Interviewer: The target is a DUF982 domain-containing protein from the Rhizobium/Agrobacterium group: MATGDWEKPVIIALPGFAHREVAGPFEALALLNEGWPTMAGAPFIKAKVACRAALEDRITPEQARRDFERAAREASRFQR

The starting nanobody, numbered sequentially along its chain, is: QVQLQESGGGLVQAGGSLRLSCAASERIFSRYSMGWFRQGPGKEREFAAAITVVLRITYYADSVKGRFTISRDNDKNTVYLQMNSLKPDDTAVYYCAALSILKWNPDFLPEDFSYWGQGTQVTVSS

The predicted pose of the binder on its target:
Amino acid sequence: MATGDWEKPVIIALPGFAHREVAGPFEALALLNEGWPTMAGAPFIKAKVACRAALEDRITPEQARRDFERAAREASRFQR
Amino acid sequence: QVQLQESGGGLVQAGGSLRLSCAASERIFSRYSMGWFRQGPGKEREFAAAITVVLRITYYADSVKGRFTISRDNDKNTVYLQMNSLKPDDTAVYYCAALSILKWNPDFLPEDFSYWGQGTQVTVSS
């Protein structure tokens, strides 16, 4: 398990990211920066902030995981 | 200690082609988006091309779009810039640079890049 990665990856199934396993805050932040379906809303903003903070060792990787999961659930509702 | 090293520069006639390479350490290559900047005589350093680390999305300055292609080879930790249809205005020192995901900004400003190579000269004769 790489330092800073999640014990259990987050599985997302969004347009452009179908069936992607996201291993941790690094990959998560890349997806949020470049290809996220919606670039607005509180869960999206919180996930970006949290993943950045985890990469800077300011919060735990698991807190960033929860925030990323919330952003992914919100994004899937808009893409249904 | 050299973390990025360019190669492949040289003298080429207008209309010709040249391929630049940038070898990077695995630590940089696996965690940073990679880009090429250039600085012509008497000009400021300007963005030419970039490729992102995870999604491999490519970006080009308007002045090189359609003529230059950036790519990366993960097995060799190397980024390439294929330059076709070269013009005298393409004459410059070409720099490889690395951008942290934490400083991501689609404007690709030079001040946001953390690591720079030493540069390789490209001269396009008429």

Designer: The structures and the effects of each mutation are inferred from computed predictions, not measured.

Interviewer: After the V54I and L55K mutations in the binder's CDR2, does predicted binding go down?

Designer: Yes, it goes down. Ile54 trades the target's Phe26 for Leu31 and adds a backbone hydrogen bond to Glu34. Lys55 keeps leucine's contacts with target Phe17, Leu31 and Glu34, and adds hydrogen bonds to Gly16 and Glu34. Those gains leave the decline unexplained, and the starting design remains our reference, the best so far.

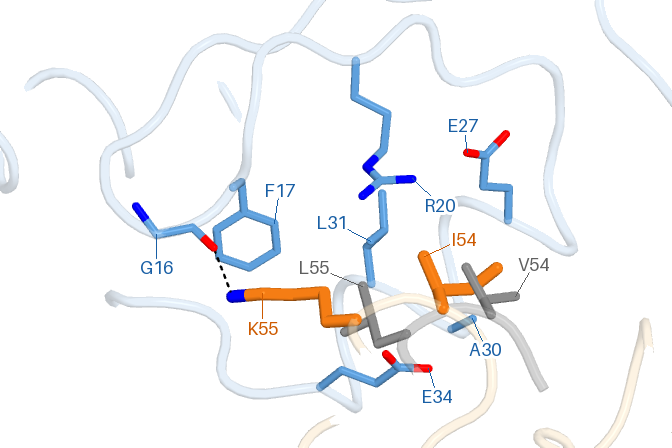
L55K and V54I, with old side chains gray, new ones orange and target residues, including Gly16, Phe17, Leu31 and Glu34, blue. Each close-up shows one of several predicted models, with close polar atoms joined by dashes; the description keeps to bonds found in a majority of the models.

Interviewer: Do L55Q and I57W make this a better binder?

Designer: No, a worse one is predicted. Gln55 still lies against target Phe17 and Leu31, but swaps packing on Glu34 for a hydrogen bond to its backbone. Trp57 meets only Glu34, as isoleucine does, so its extra bulk finds no new partner.

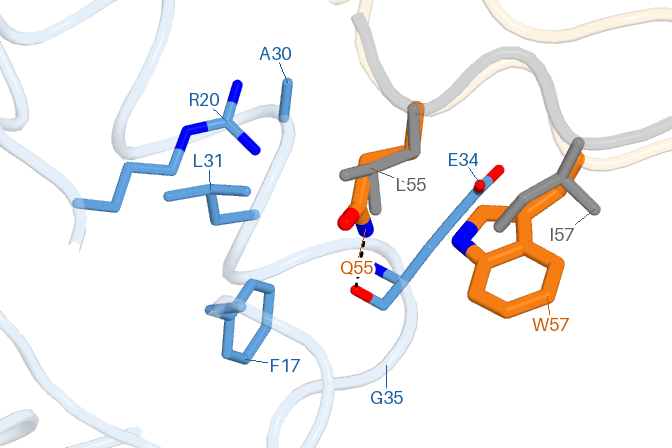
L55Q and I57W beside target Phe17, Leu31 and Glu34.

Interviewer: Do R31L in CDR1 and L102Y in CDR3 reduce predicted binding?

Designer: Yes, they reduce it. The binder's new Leu31 still rests on target Phe26. Tyr102 keeps the packing against target Arg52 and Leu55, along with the backbone hydrogen bond to Arg52. The partners are unchanged, so the contacts offer no explanation.

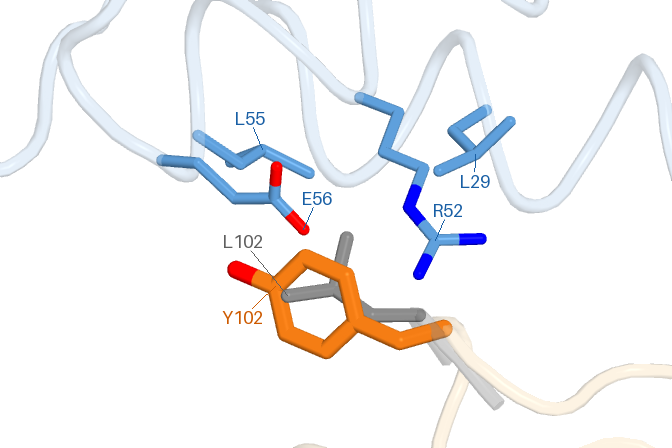
L102Y beside target Leu29, Arg52 and Leu55.

Interviewer: With L55F and I57P, does binding drop?

Designer: Yes, it is predicted to drop. Phe55 keeps target Leu31 but leaves the loop residues Phe17 and Glu34 for Arg20 and Ala30. Pro57 loses the contact with Glu34 too. Giving up those loop contacts may be costly, and proline may also constrain the CDR2 backbone unfavorably.

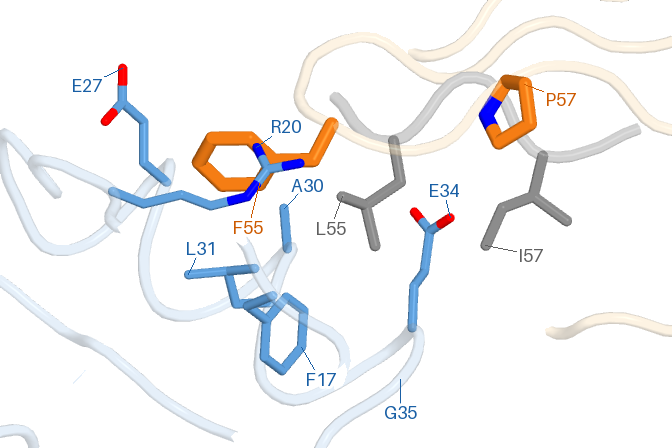
L55F and I57P near target Phe17, Arg20, Ala30 and Glu34.

Interviewer: Does pairing L55R with L102F give a better binder?

Designer: Yes, in the predictions it does, and this candidate becomes the reference. Arg55 retains the packing on target Phe17, Leu31 and Glu34 while adding hydrogen bonds to the backbones of Gly16 and Glu34. Arginine can do both jobs because it has a hydrocarbon stem and a tip rich in hydrogen bond donors. Meanwhile, Phe102 keeps target Arg52 and Leu55 and also reaches Leu29, extending the nonpolar contact. Either mutation, or both, could supply the gain.

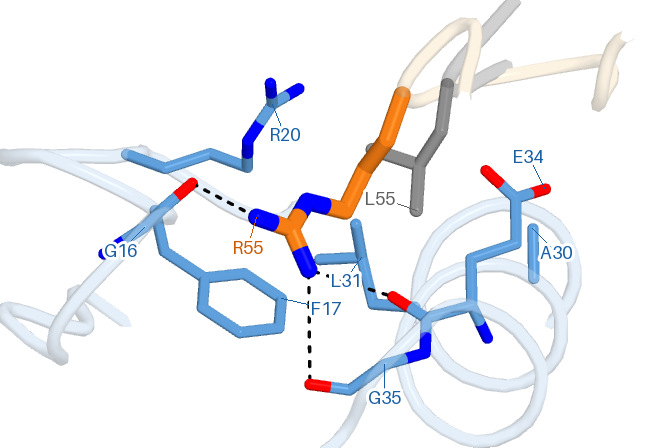
L55R beside target Gly16, Phe17, Leu31 and Glu34.

Interviewer: Do S30Y and F102K weaken predicted binding?

Designer: Yes, greatly. In CDR1, Tyr30 only grazes target Phe26, just as serine does. Lys102 keeps the backbone hydrogen bond to target Arg52 and the contact with Leu55, but stops packing on Leu29 and Arg52. A plausible cause is the loss of the ring, together with a positive charge placed near an arginine.

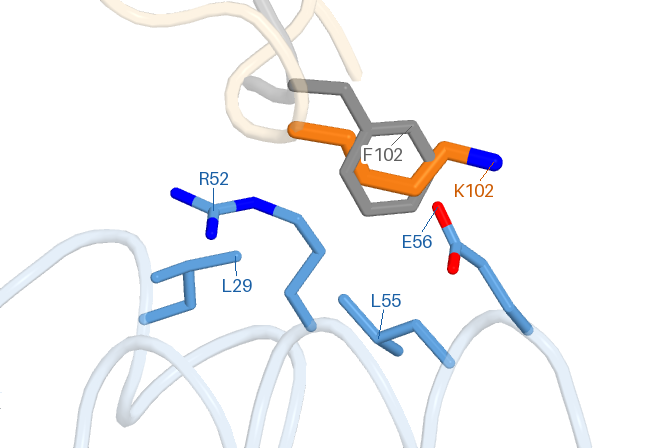
F102K beside target Leu29, Arg52 and Leu55.

Interviewer: After R55L and F102M, does modelled binding fall?

Designer: Yes, it falls. Restoring leucine at binder position 55 preserves the packing but removes its hydrogen bonds to target Gly16 and Glu34, and the neighboring Val54 loses its backbone bond to Glu34. Met102 gains target Glu56 but gives up Leu29. This fits the idea that the CDR2 bonds or the Leu29 contact matter, without separating them.

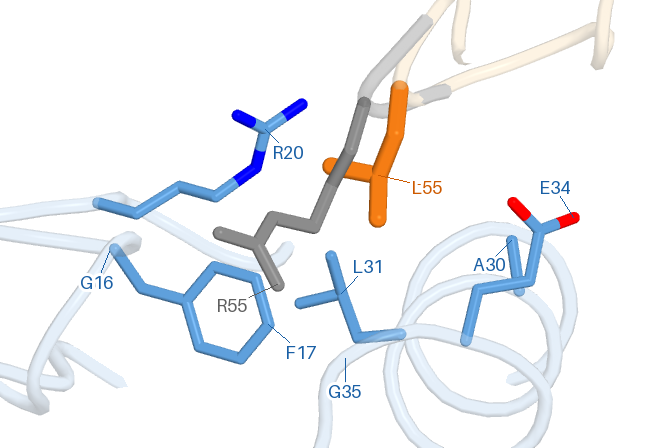
R55L near target Gly16, Phe17 and Glu34.

Interviewer: Do I101V and W104F, both in CDR3, improve the binder?

Designer: Yes, predicted binding improves, and both join the reference. Val101 covers the same target residues as isoleucine, Phe26, Leu29 and Ala30, and gains a backbone hydrogen bond to Asn33. Phe104 rests on Asn33 as tryptophan does. Both side chains are smaller but still hydrophobic, which may let CDR3 settle more snugly against this helical surface.

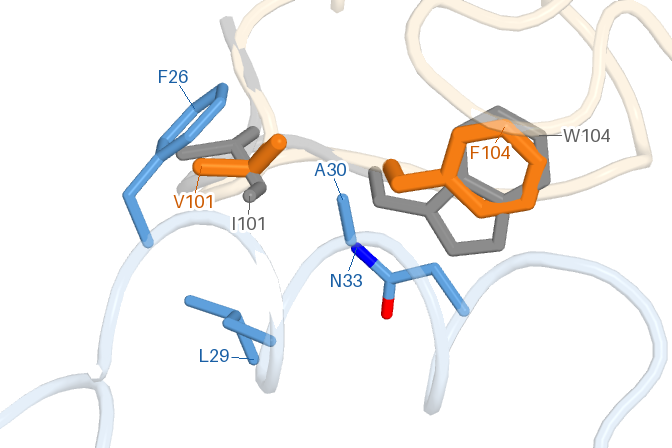
I101V and W104F beside target Phe26, Leu29, Ala30 and Asn33.

Interviewer: Do V54M and F104N reduce binding?

Designer: Yes, a large reduction is predicted, and the binder shifts position. Val54 sits against target Ala30 and Leu31 and bonds to Glu34, whereas Met54 ends up at target Thr3, Leu55 and Asp57. Asn104 has no lasting contact, and the binder's Val101 loses target Leu29. The longer side chain at 54 may fit the original site poorly, or the ring at 104 may help hold the binder there.

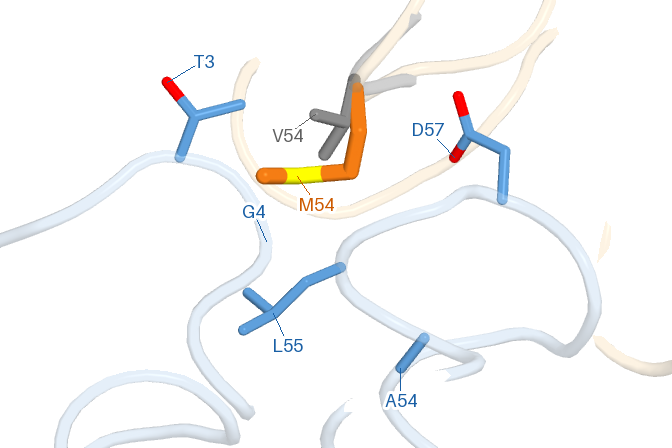
V54M near target Thr3, Leu55 and Asp57, with the old binder laid onto the new pose.

Interviewer: With V101F and F104N, does predicted binding go down?

Designer: Yes, a long way. This candidate has no reliable placement on the target, so I can't assign new contacts. A phenyl ring may crowd the spot where Val101 meets target Phe26, Leu29 and Ala30. However, F104N is shared with the previous candidate and could account for both losses.

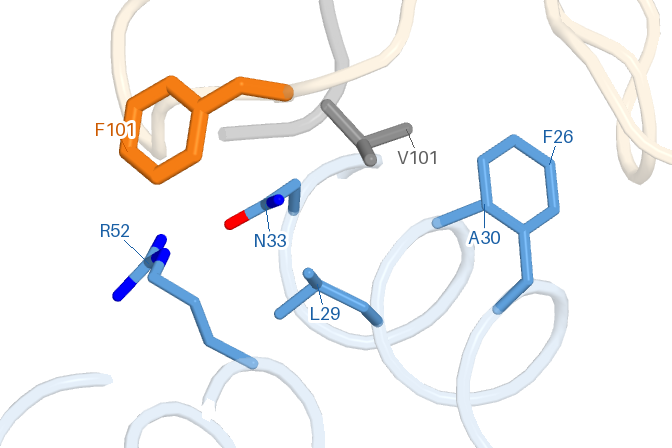
V101F with target Phe26, Leu29, Ala30 and Asn33.

Interviewer: Do T52Y, V53L and R55L, all in CDR2, make a better binder?

Designer: No, a far worse one in the predictions. Tyr52 still touches target Glu34 but lacks threonine's hydrogen bond to it. Leu53 adds target Phe26, and the binder's Leu55 adds Gly35 while losing arginine's bonds to the Gly16 and Glu34 backbones. Elsewhere, binder Val54 trades packing on Ala30 for Glu34, Ile57 loses Glu34, Val101 loses Leu29, and Phe104 gains Met39. The new packing apparently cannot make up for the lost bonds and contacts.

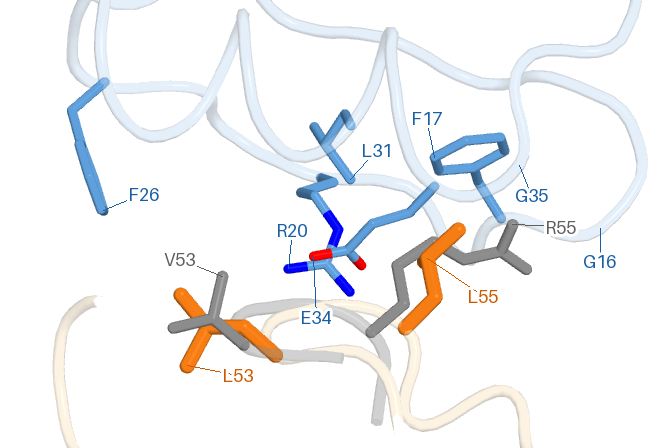
R55L and V53L beside target Gly16, Phe26, Glu34 and Gly35.

Interviewer: Do T52Y, V53K and R55W lower the expected binding?

Designer: Yes, sharply, and no dependable bound arrangement emerges. In the reference, all three binder positions form hydrogen bonds with target Glu34. Two large rings and a lysine may be too much to fit around it, though that is an inference from the old contacts alone.

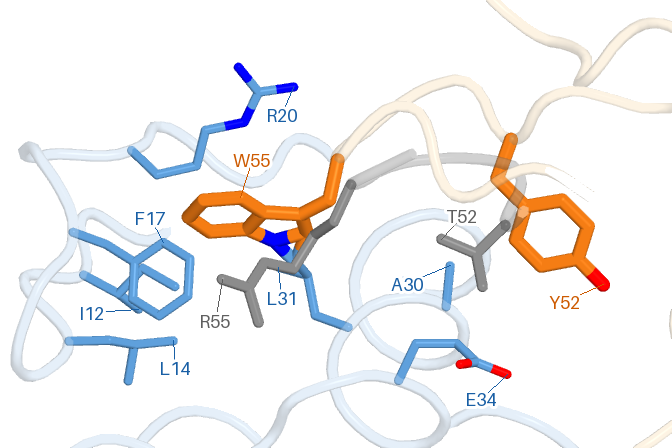
R55W and T52Y with target Phe17, Leu31 and Glu34.

Interviewer: After V54Y and F104Y, does binding decline?

Designer: Yes, the predicted decline is steep, and the binder's position becomes uncertain. Tyrosine is much larger than Val54 and may not fit against target Ala30 and Leu31. At 104 it adds only a hydroxyl to the ring that meets target Asn33, but I can't rule that change out.

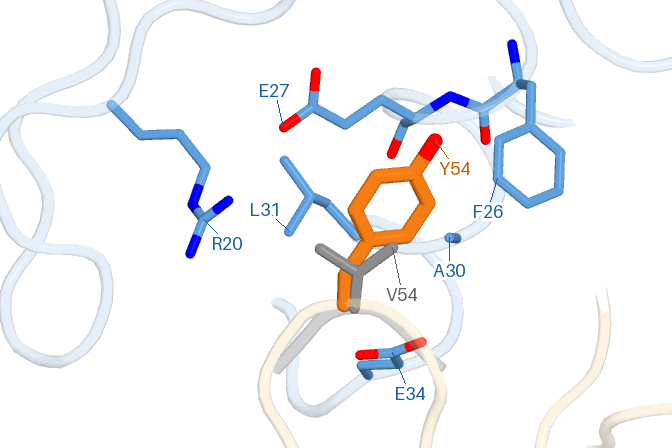
V54Y near target Ala30, Leu31 and Glu34, with the candidate laid onto the reference pose.

Interviewer: Is the binder better with T52P, V53L and F102L?

Designer: No, it is predicted to be much worse, with no trustworthy pose. Proline lacks threonine's hydroxyl and backbone NH, so it probably forfeits the hydrogen bond to target Glu34. Leu102 restores a residue that misses target Leu29 in the starting design, and Leu53 adds bulk in CDR2. Their separate effects are unknown.

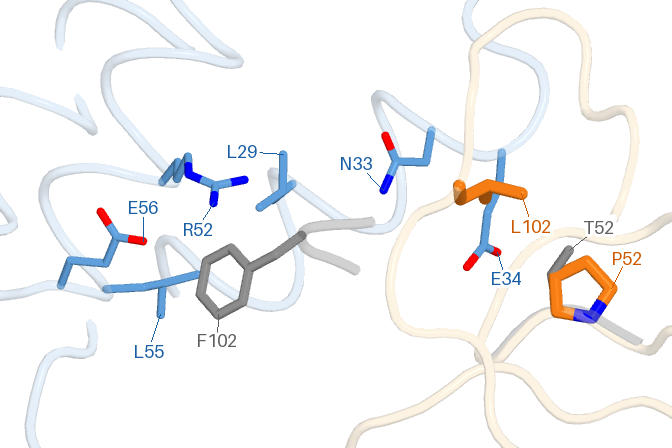
F102L and T52P near target Leu29, Glu34 and Arg52, with the candidate laid onto the reference pose.

Interviewer: Do R55N and I57H reduce predicted binding?

Designer: Yes, severely, and the complex is too uncertain to read contacts from. Asparagine can form hydrogen bonds, but may be too short to lie along target Phe17 and Leu31 and reach Gly16 as arginine does. Histidine also puts a polar ring where Ile57 offers target Glu34 a hydrocarbon surface.

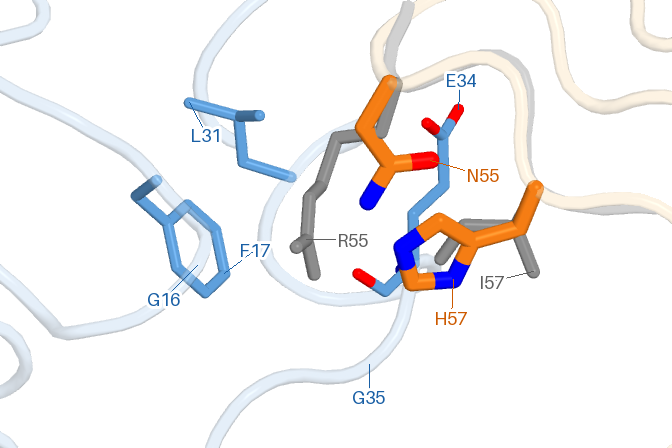
R55N and I57H near target Gly16, Phe17 and Glu34, with the candidate laid onto the reference pose.

Interviewer: After R56H, I57L and L109R, does predicted binding go down?

Designer: No, it goes up instead, and all three enter the reference. In CDR2, His56 only brushes target Glu34, like the arginine it replaces, and Leu57 lies against Glu34 as isoleucine does. Position 109, in CDR3, has no stable target contact before or after. These contacts don't explain the gain, though an indirect effect on loop shape is possible.

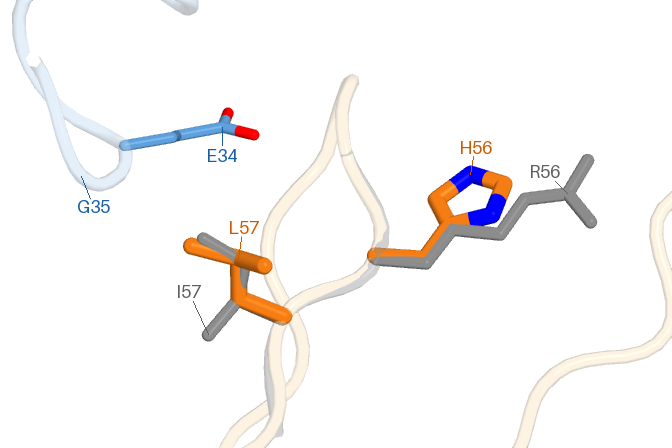
I57L and R56H beside target Glu34 and Gly35.

Interviewer: Do R55H, L57F and F102Y make it a better binder?

Designer: No, a much worse one is predicted, and it can't be placed with confidence. Histidine lacks arginine's reach toward the target's Gly16 backbone, Phe57 adds bulk where leucine meets Glu34, and Tyr102 adds a hydroxyl to the ring that meets target Leu29 and Leu55. Any of these could contribute.

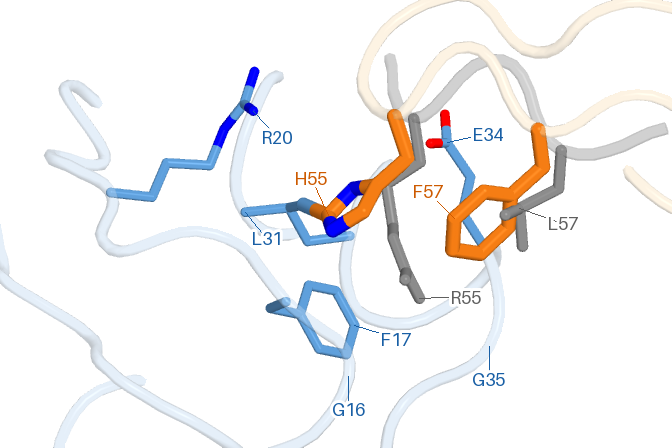
R55H and L57F with target Gly16, Phe17, Leu31 and Glu34.

Interviewer: Do V53I and R55T reduce binding to the target?

Designer: Yes, they are predicted to reduce it, so the reference stands. Ile53 keeps its backbone hydrogen bond to target Glu34 but loses the Phe26 contact that Val53 makes in this reference. Thr55 still touches Phe17 and bonds to Glu34, yet loses the bond to Gly16 and the packing on Gly16, Leu31 and Glu34. Threonine seems too short to span this part of the target.

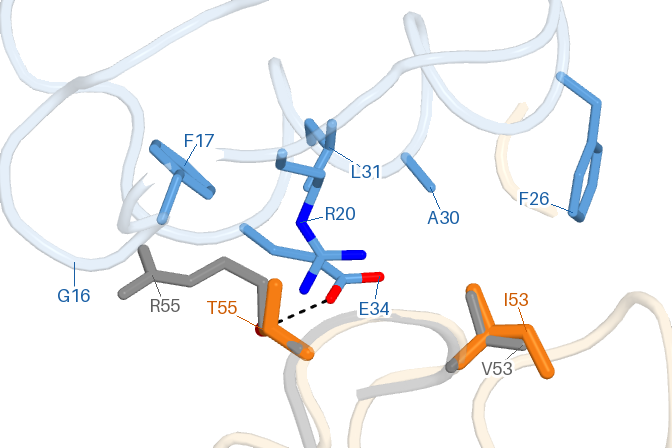
R55T and V53I beside target Gly16, Phe17, Phe26 and Glu34.

Interviewer: Which design is best overall?

Designer: The one carrying L55R, R56H, I57L, I101V, L102F, W104F and L109R. It is predicted to bind far better than the start, with a confidently modelled interface. Its sequence is: QVQLQESGGGLVQAGGSLRLSCAASERIFSRYSMGWFRQGPGKEREFAAAITVVRHLTYYADSVKGRFTISRDNDKNTVYLQMNSLKPDDTAVYYCAALSVFKFNPDFRPEDFSYWGQGTQVTVSS

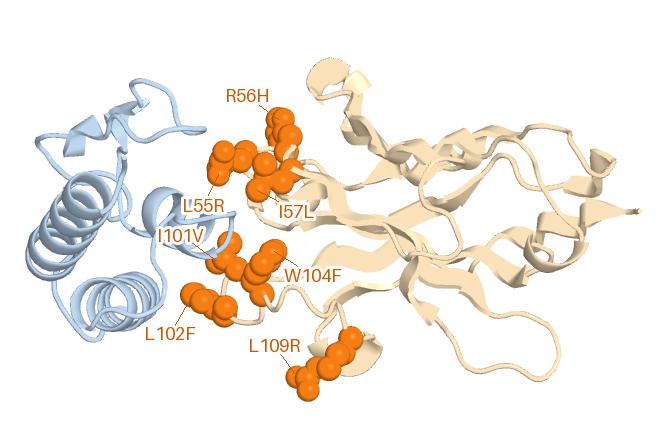
The whole final complex, with the target pale blue, the binder pale orange and the side chains that differ from the start as orange spheres.

Interviewer: What does this target want from a binder?

Designer: The predictions favor a CDR2 that surrounds target Glu34 with hydrogen bonds, using a small polar Thr52 and the backbones of two compact valines, Val53 and Val54. At binder position 55 they favor arginine, which packs along target Phe17 and Leu31 while bonding to the Gly16 and Glu34 backbones. An aliphatic residue such as leucine suits position 57.

Against the target's helices, they favor hydrophobic CDR3 side chains: a small Val101 on Phe26, Leu29 and Ala30, an aromatic Phe102 across Leu29, Arg52 and Leu55, and Phe104 on Asn33. The binder's Arg31 also leans on target Phe26.

They disfavor candidates with tyrosine or proline at binder position 52, larger residues at 53 or 54, replacements for Arg55, rings at 57, lysine or tyrosine at 102, or asparagine at 104. Because every candidate combines mutations, these preferences are best supported as combinations and remain inferences for any single position.